The target is the DUF7662 domain-containing protein from Alphaproteobacteria.

Target sequence: MGKYDPLGGYLRRLKTDSVDLGFAEIERILGAMLPKSAQRPQWWANQIDPQGRHVQTRAWREAGYDAFPEAGAERVRFVRRQV

Starting minibinder: EEEEEEEEEEEKKVNKKPVQAAYKKYAEYFNQRGNIKKKSKKEREKIIKKLREVAAVIEAYILKLIEKLPKDKIQIRRYKERLNDKRELIKELQ

Modelled complex:
């Protein structure tokens, strides 16, 4: 059970195509504080790393969403990816 | 990436386990704003006690950050904001 799996579960349960979440809201979903690195927009990159780095990306990508951080605002927009 | 190594250095210098445990133990209580009106005074008081425990753990961690990593202003600000978030929720429950 991965640290970020609760975020993926939350996104899978959404009925909408997008949601805008602050870091505090994400942390409540996770039951854990986000790492320091989450302050950097690249932490939210949507590319799946073949070497398994950036494990957080799988949580939202496998739920069908892409993450779009708002730099400096501690907020992230998750948008459902069109197939 | 250097960000992941910075987190590992923080974990070596400042013990995150009490904060991690408090978040894991009490996460279900952080998302109460939508349900406050449905809760009895006794239930709200129980939640307040748990939020105060989390707040105390966060405050202790902030003091350790200031002691061991005083130049990490971003982390100190982050934890101060999370402390304030818990204190504001306590006010709403009162």
């Amino acid at each position: 059970m991965g640290k970020y799996d609760p975020l993926g579960g939350y996104l899978r349960r959404l009925k909408t195509d997008s949601v805008d979440l602050g870091f505090a809201e994400i942390e409540r979903i996770l039951g854990a504080m986000l790492p320091k690195s989450a302050q950097r927009p690249q932490w939210w990159a949507n590319q799946i790393d073949p070497q398994g780095r950036h494990v957080q990306t799988r949580a939202w990508r496998e739920a069908g969403y892409d993450a779009f951080p708002e730099a400096g605002a501690e907020r992230v927009r998750f948008v459902r990816r069109q197939v | 990436e250097e960000e992941e190594e910075e987190e590992e250095e923080e974990e070596k210098k400042v013990n995150k386990k009490p904060v991690q445990a408090a978040y894991k133990k009490y996460a279900e209580y952080f998302n109460q704003r939508g349900n406050i009106k449905k809760k009895s005074k006794k239930e709200r008081e129980k939640i307040i006690k748990k939020l105060r425990e989390v707040a105390a753990v966060i405050e202790a961690y902030i003091l350790k950050l200031i002691e061991k990593l005083p130049k990490d202003k971003i982390q100190i600000r982050r934890y101060k904001e999370r402390l304030n978030d818990k204190r504001e929720l306590i006010k709403e429950l009162q």

Every structure and every effect on binding described here was predicted by computer, not measured.

## Mutant 1: Arg78→Phe

Arg78, in the binder's helix 4, formed a salt bridge with target Glu27, hydrogen-bonded to the backbone of target Leu34 and leaned on target Gln39. With Arg78→Phe, predicted affinity decreased sharply, and the starting design remained the running best. No reliable bound arrangement emerged, probably because a phenyl ring offers neither a positive charge nor hydrogen-bond donors.

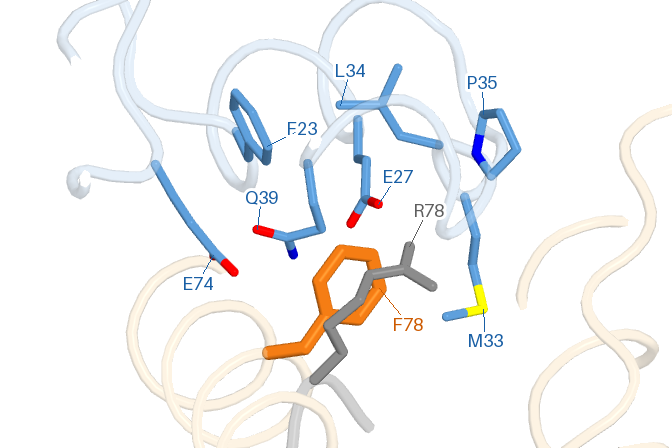
Arg78→Phe, with the old side chain in gray, the new one in orange and target residues, including Glu27, Leu34 and Gln39, in blue. In every panel, a dashed line is a polar contact in that particular model; some don't hold up in repeat predictions, and the text doesn't count them.

## Mutant 2: Phe30→Val, Asp72→Glu, Glu81→Asp

In the binder, Phe30 of helix 2 lay against target Arg28, loop residue Asp72 paired with target Lys36, and Glu81 of helix 4 sat near the like-charged target Glu74. Changing all three left predicted binding essentially unchanged, and the mutant was set aside.

Both acid swaps preserved their charge relationships. Val30 only grazed Arg28, but binder Asn31 gained a hydrogen bond to that residue's backbone and binder Ile74 met Lys36, which may have compensated.

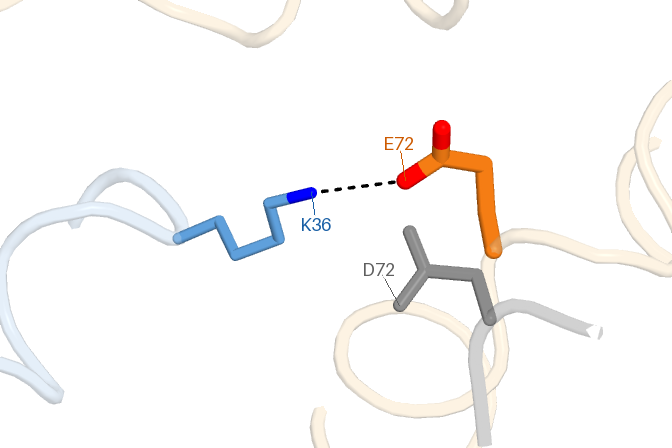
Asp72→Glu beside target Lys36.

## Mutant 3: Tyr23→Met, Val57→Ile

Tyr23 in helix 2 covered target Gly31, Ala32 and Met33, while Val57 in helix 3 had no lasting contact with the target. Predicted affinity increased greatly, making this mutant the running best.

Met23 rested on Ala32 and Met33, and the binder shifted, bringing its Tyr26 against target Arg28 and its Arg78 against target Met33. Flexible methionine may let helix 2 settle more snugly than a rigid ring did. Ile57 stayed off the interface but could have altered the binder's own packing, so neither change can take sole credit.

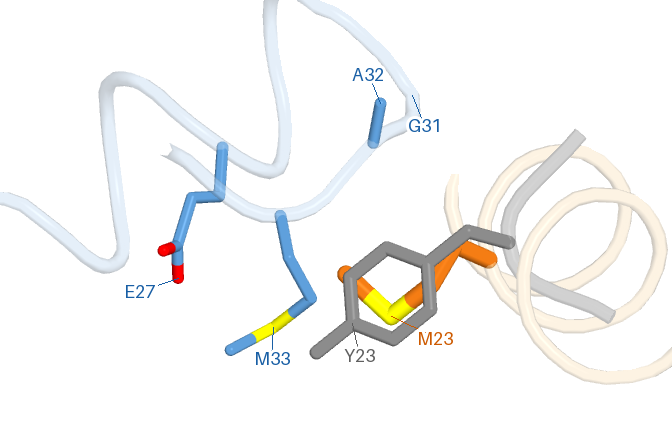
Tyr23→Met with target Glu27, Gly31, Ala32 and Met33.

## Mutant 4: Glu10→Lys, Phe30→Val, Arg78→Phe

Glu10 in helix 1 had no regular target partner, Phe30 touched target Arg28, and Arg78 engaged target Glu27, Met33 and the Leu34 backbone. Predicted binding was greatly reduced relative to the running best, and the binder could not be placed with confidence. Losing Arg78 is the likeliest cause, since Arg78→Phe alone had done the same to the starting design.

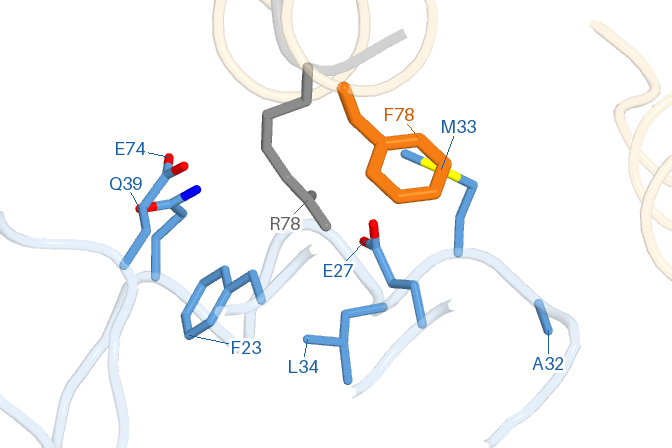
Arg78→Phe, with the mutant overlaid on the earlier design's pose, near target Glu27, Met33 and Leu34.

## Mutant 5: Glu3→Tyr, Phe30→Ile, Tyr79→Gln

In the running best, Glu3 of helix 1 had no firm hold on the target, Phe30 met target Arg28, and Tyr79 of helix 4 pressed on target Met33. Predicted affinity decreased, and the changes were dropped.

The binder moved, with Tyr3 reaching target Arg53, but Ile30 came away from Arg28 and Gln79 only brushed Met33. New packing against target Phe23, Gly31 and Met33 came with losses for binder Tyr26, Gln75 and Arg78. Removing the aromatic rings plausibly cost more than the new contacts returned, though the changes cannot be separated here.

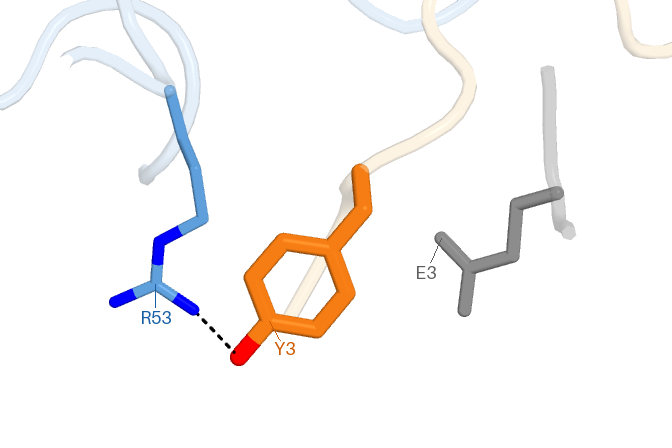
Glu3→Tyr near target Arg53, with the old binder overlaid on the new pose.

## Mutant 6: Lys86→Ile

Lys86 sat in helix 4 without consistently touching the target. Lys86→Ile improved predicted binding and was carried into the running best. Ile86 made no lasting contact either, although binder Asn31 gained a hydrogen bond to the backbone of target Arg28. The effect seems indirect, perhaps through steadier packing of the binder's helices.

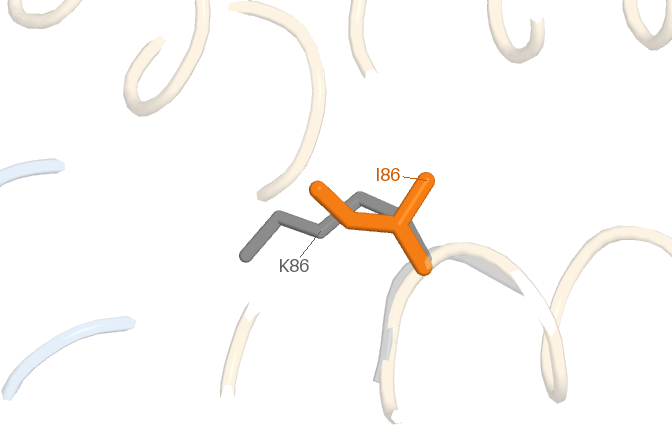
Lys86→Ile, with no target residue close enough to show.

## Mutant 7: Tyr79→Ile

Tyr79→Ile replaced a ring resting on target Met33 with a branched hydrocarbon. Predicted affinity held about level, so Tyr79 stayed. Ile79 still touched Met33, suggesting that hydrophobic contact matters more here than the ring or its hydroxyl. Elsewhere, binder Arg78 lost its packing on Met33, and helix 1 traded contacts at target Pro35 and Ser37 for new ones at target Lys3, Tyr4 and Arg40.

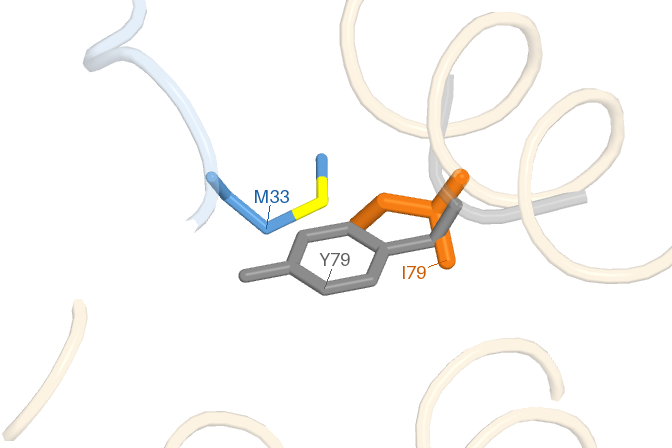
Tyr79→Ile next to target Met33.

## Mutant 8: Phe30→Tyr, Glu67→Lys, Gln94→Arg

Phe30 lay on target Arg28, whereas Glu67 in helix 3 and Gln94 at the binder's end were outside the interface. Predicted binding was about unchanged, and the running best stood. Tyr30 kept the Arg28 contact, as one might expect of a similar ring, and neither new positive charge found a stable target partner.

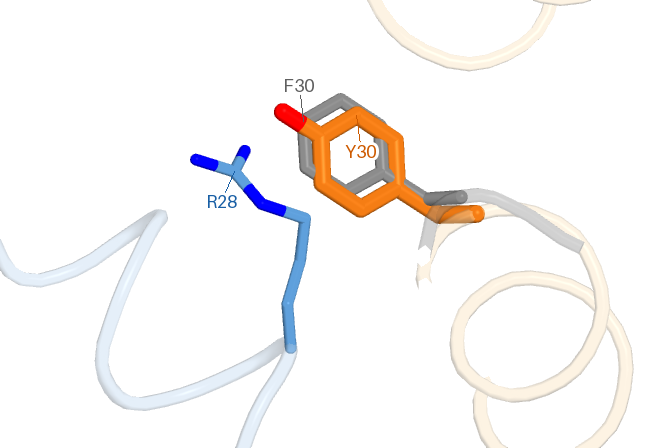
Phe30→Tyr beside target Arg28.

## Mutant 9: Val19→Ala, Tyr29→Leu, Gln32→Asn

These changes shrank three helix 2 side chains, none of which steadily touched the target. Predicted affinity increased, and all three entered the running best. The replacements were no more engaged with the target, so the contacts do not explain the gain or show which change mattered.

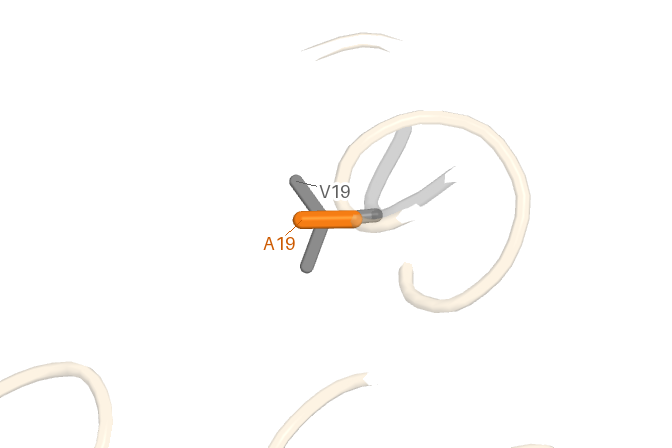
Val19→Ala, with no target residue near enough to draw.

## Mutant 10: Glu5→Ala, Phe30→Tyr

Glu5 in helix 1 lacked a regular target partner, and Phe30 still rested on target Arg28. The pair of changes made little difference to predicted binding and was not kept. Tyr30 took over the packing and Ala5 stayed unengaged. Binder Glu7 gained a hydrogen bond to the backbone of target Lys36, with no evident benefit.

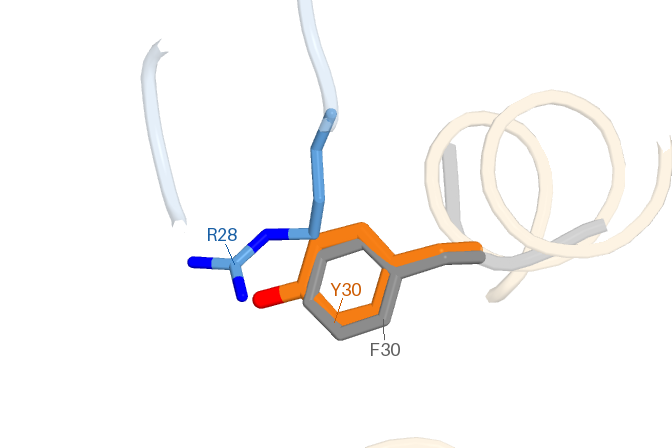
Phe30→Tyr and the neighboring target Arg28.

## Mutant 11: Lys13→Ile, Phe30→Tyr, Ala56→Lys

Here the ring on target Arg28 was changed along with Lys13 in helix 1 and Ala56 in helix 3, both off the interface. Predicted affinity stayed near that of the running best, which was retained. Of the new residues, only Tyr30 held a target contact, the same one phenylalanine had made.

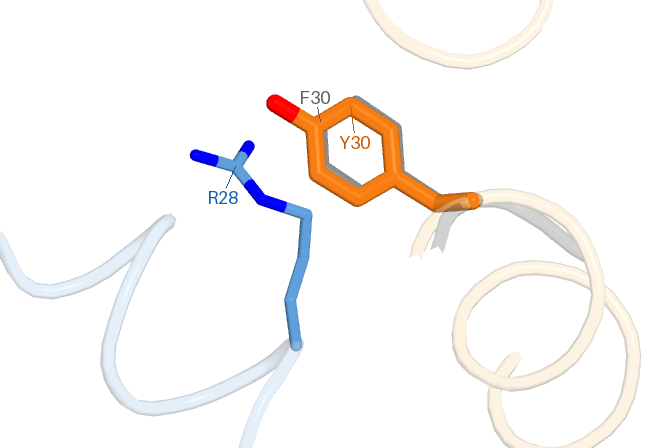
Phe30→Tyr shown with target Arg28.

## Mutant 12: Phe30→Tyr, Glu67→Lys

Two changes from mutant 8 returned on the newer running best, where Phe30 touched target Arg28 and Glu67 had no lasting contact. Predicted binding was again effectively unchanged, and neither was adopted. Tyr30 sat on Arg28, while the reversed charge at position 67 remained outside the interface.

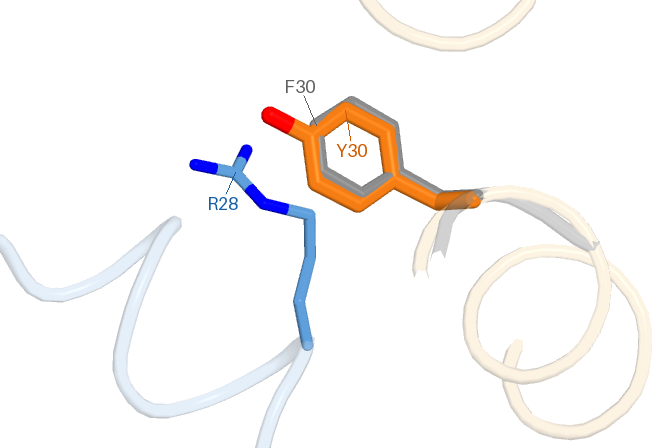
Phe30→Tyr near target Arg28.

## Mutant 13: Phe30→Tyr

On its own, Phe30→Tyr added just a hydroxyl to the ring facing target Arg28. There was no clear shift in predicted affinity, so Phe30 remained. The packing survived, suggesting that either ring serves. Salt bridges from binder Glu1 to target Arg53 and from binder Glu10 to target Lys36 disappeared at no apparent cost.

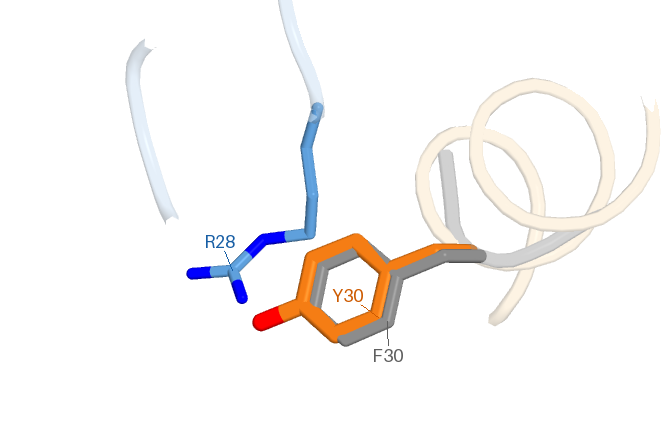
Close-up of Phe30→Tyr and target Arg28.

## Mutant 14: Phe30→Ile

Phe30→Ile exchanged the ring against target Arg28 for a smaller, branched side chain. This reduced predicted binding, and the running best was kept. Ile30 still touched Arg28. Binder Glu1 lost its bridge to target Arg53, but that had been harmless in mutant 13.

A flat ring may cover arginine better, and β-branched residues suit helices less well. Valine was tolerated in mutant 2, however, so the preference may depend on the surrounding sequence.

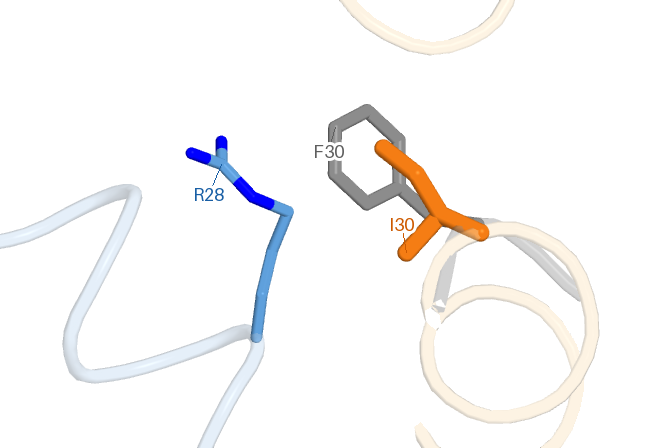
Phe30→Ile beside target Arg28.

## Mutant 15: Ala27→Asn, Arg77→Ser

Binder Ala27 in helix 2 nestled against target Arg28, and Arg77 in helix 4 formed a salt bridge with target Glu74. Predicted affinity decreased steeply, and the mutant, which had no dependable bound position, was discarded. Asparagine may crowd a tight spot, and serine cannot replace the charge pairing. Either or both could be responsible.

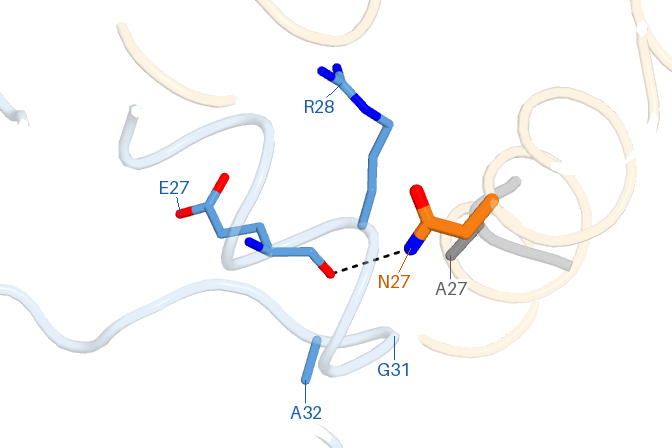
Binder Ala27→Asn with target Glu27, Arg28, Gly31 and Ala32.

## Mutant 16: Asn84→Gln

Asn84 in helix 4 had no persistent target contact. Lengthening it to glutamine left predicted binding much the same, and the change was not kept. Gln84 did not engage the target either, consistent with a mild swap outside the interface.

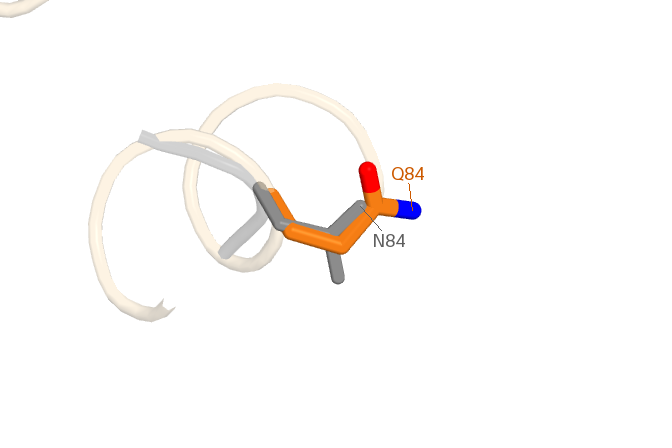
Asn84→Gln, with no target residue within drawing range.

## The overall best and its lessons

Mutant 9 was the overall best, with predicted binding greatly improved over the start. It carried Val19→Ala, Tyr23→Met, Tyr29→Leu, Gln32→Asn, Val57→Ile and Lys86→Ile.

Final sequence: EEEEEEEEEEEKKVNKKPAQAAMKKYAELFNNRGNIKKKSKKEREKIIKKLREVAAIIEAYILKLIEKLPKDKIQIRRYKERLNDIRELIKELQ

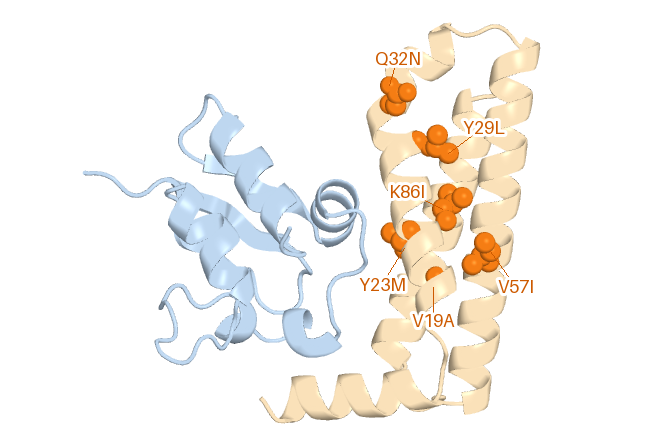
The whole final complex, with the target in pale blue, the binder in pale orange and side chains that differ from the start as orange spheres.

The predictions favor a binder whose helix 4 presents arginines to the target's acids. In the final design, Arg78 paired with target Glu27 and Glu74, Arg77 with Glu74, and Arg82 with Glu27. The evidence is strongest for Arg78, since Arg77 was never changed alone and Arg82 was never changed at all.

Around target Met33, they favor hydrophobic side chains: methionine at binder position 23, which arrived together with Ile57, and tyrosine or isoleucine at 79. Around target Arg28, they favor phenylalanine or tyrosine at binder position 30, accompanied in the best design by Tyr26, a small Ala27 and a hydrogen bond from Asn31. Away from the interface, Ile86 and the combination of Ala19, Leu29 and Asn32 also increased predicted affinity, while the salt bridges from binder Glu1 and Glu10 looked dispensable.

The predictions argue against phenylalanine at binder position 78, isoleucine at 30, and enlarging Ala27 while removing the charge of Arg77.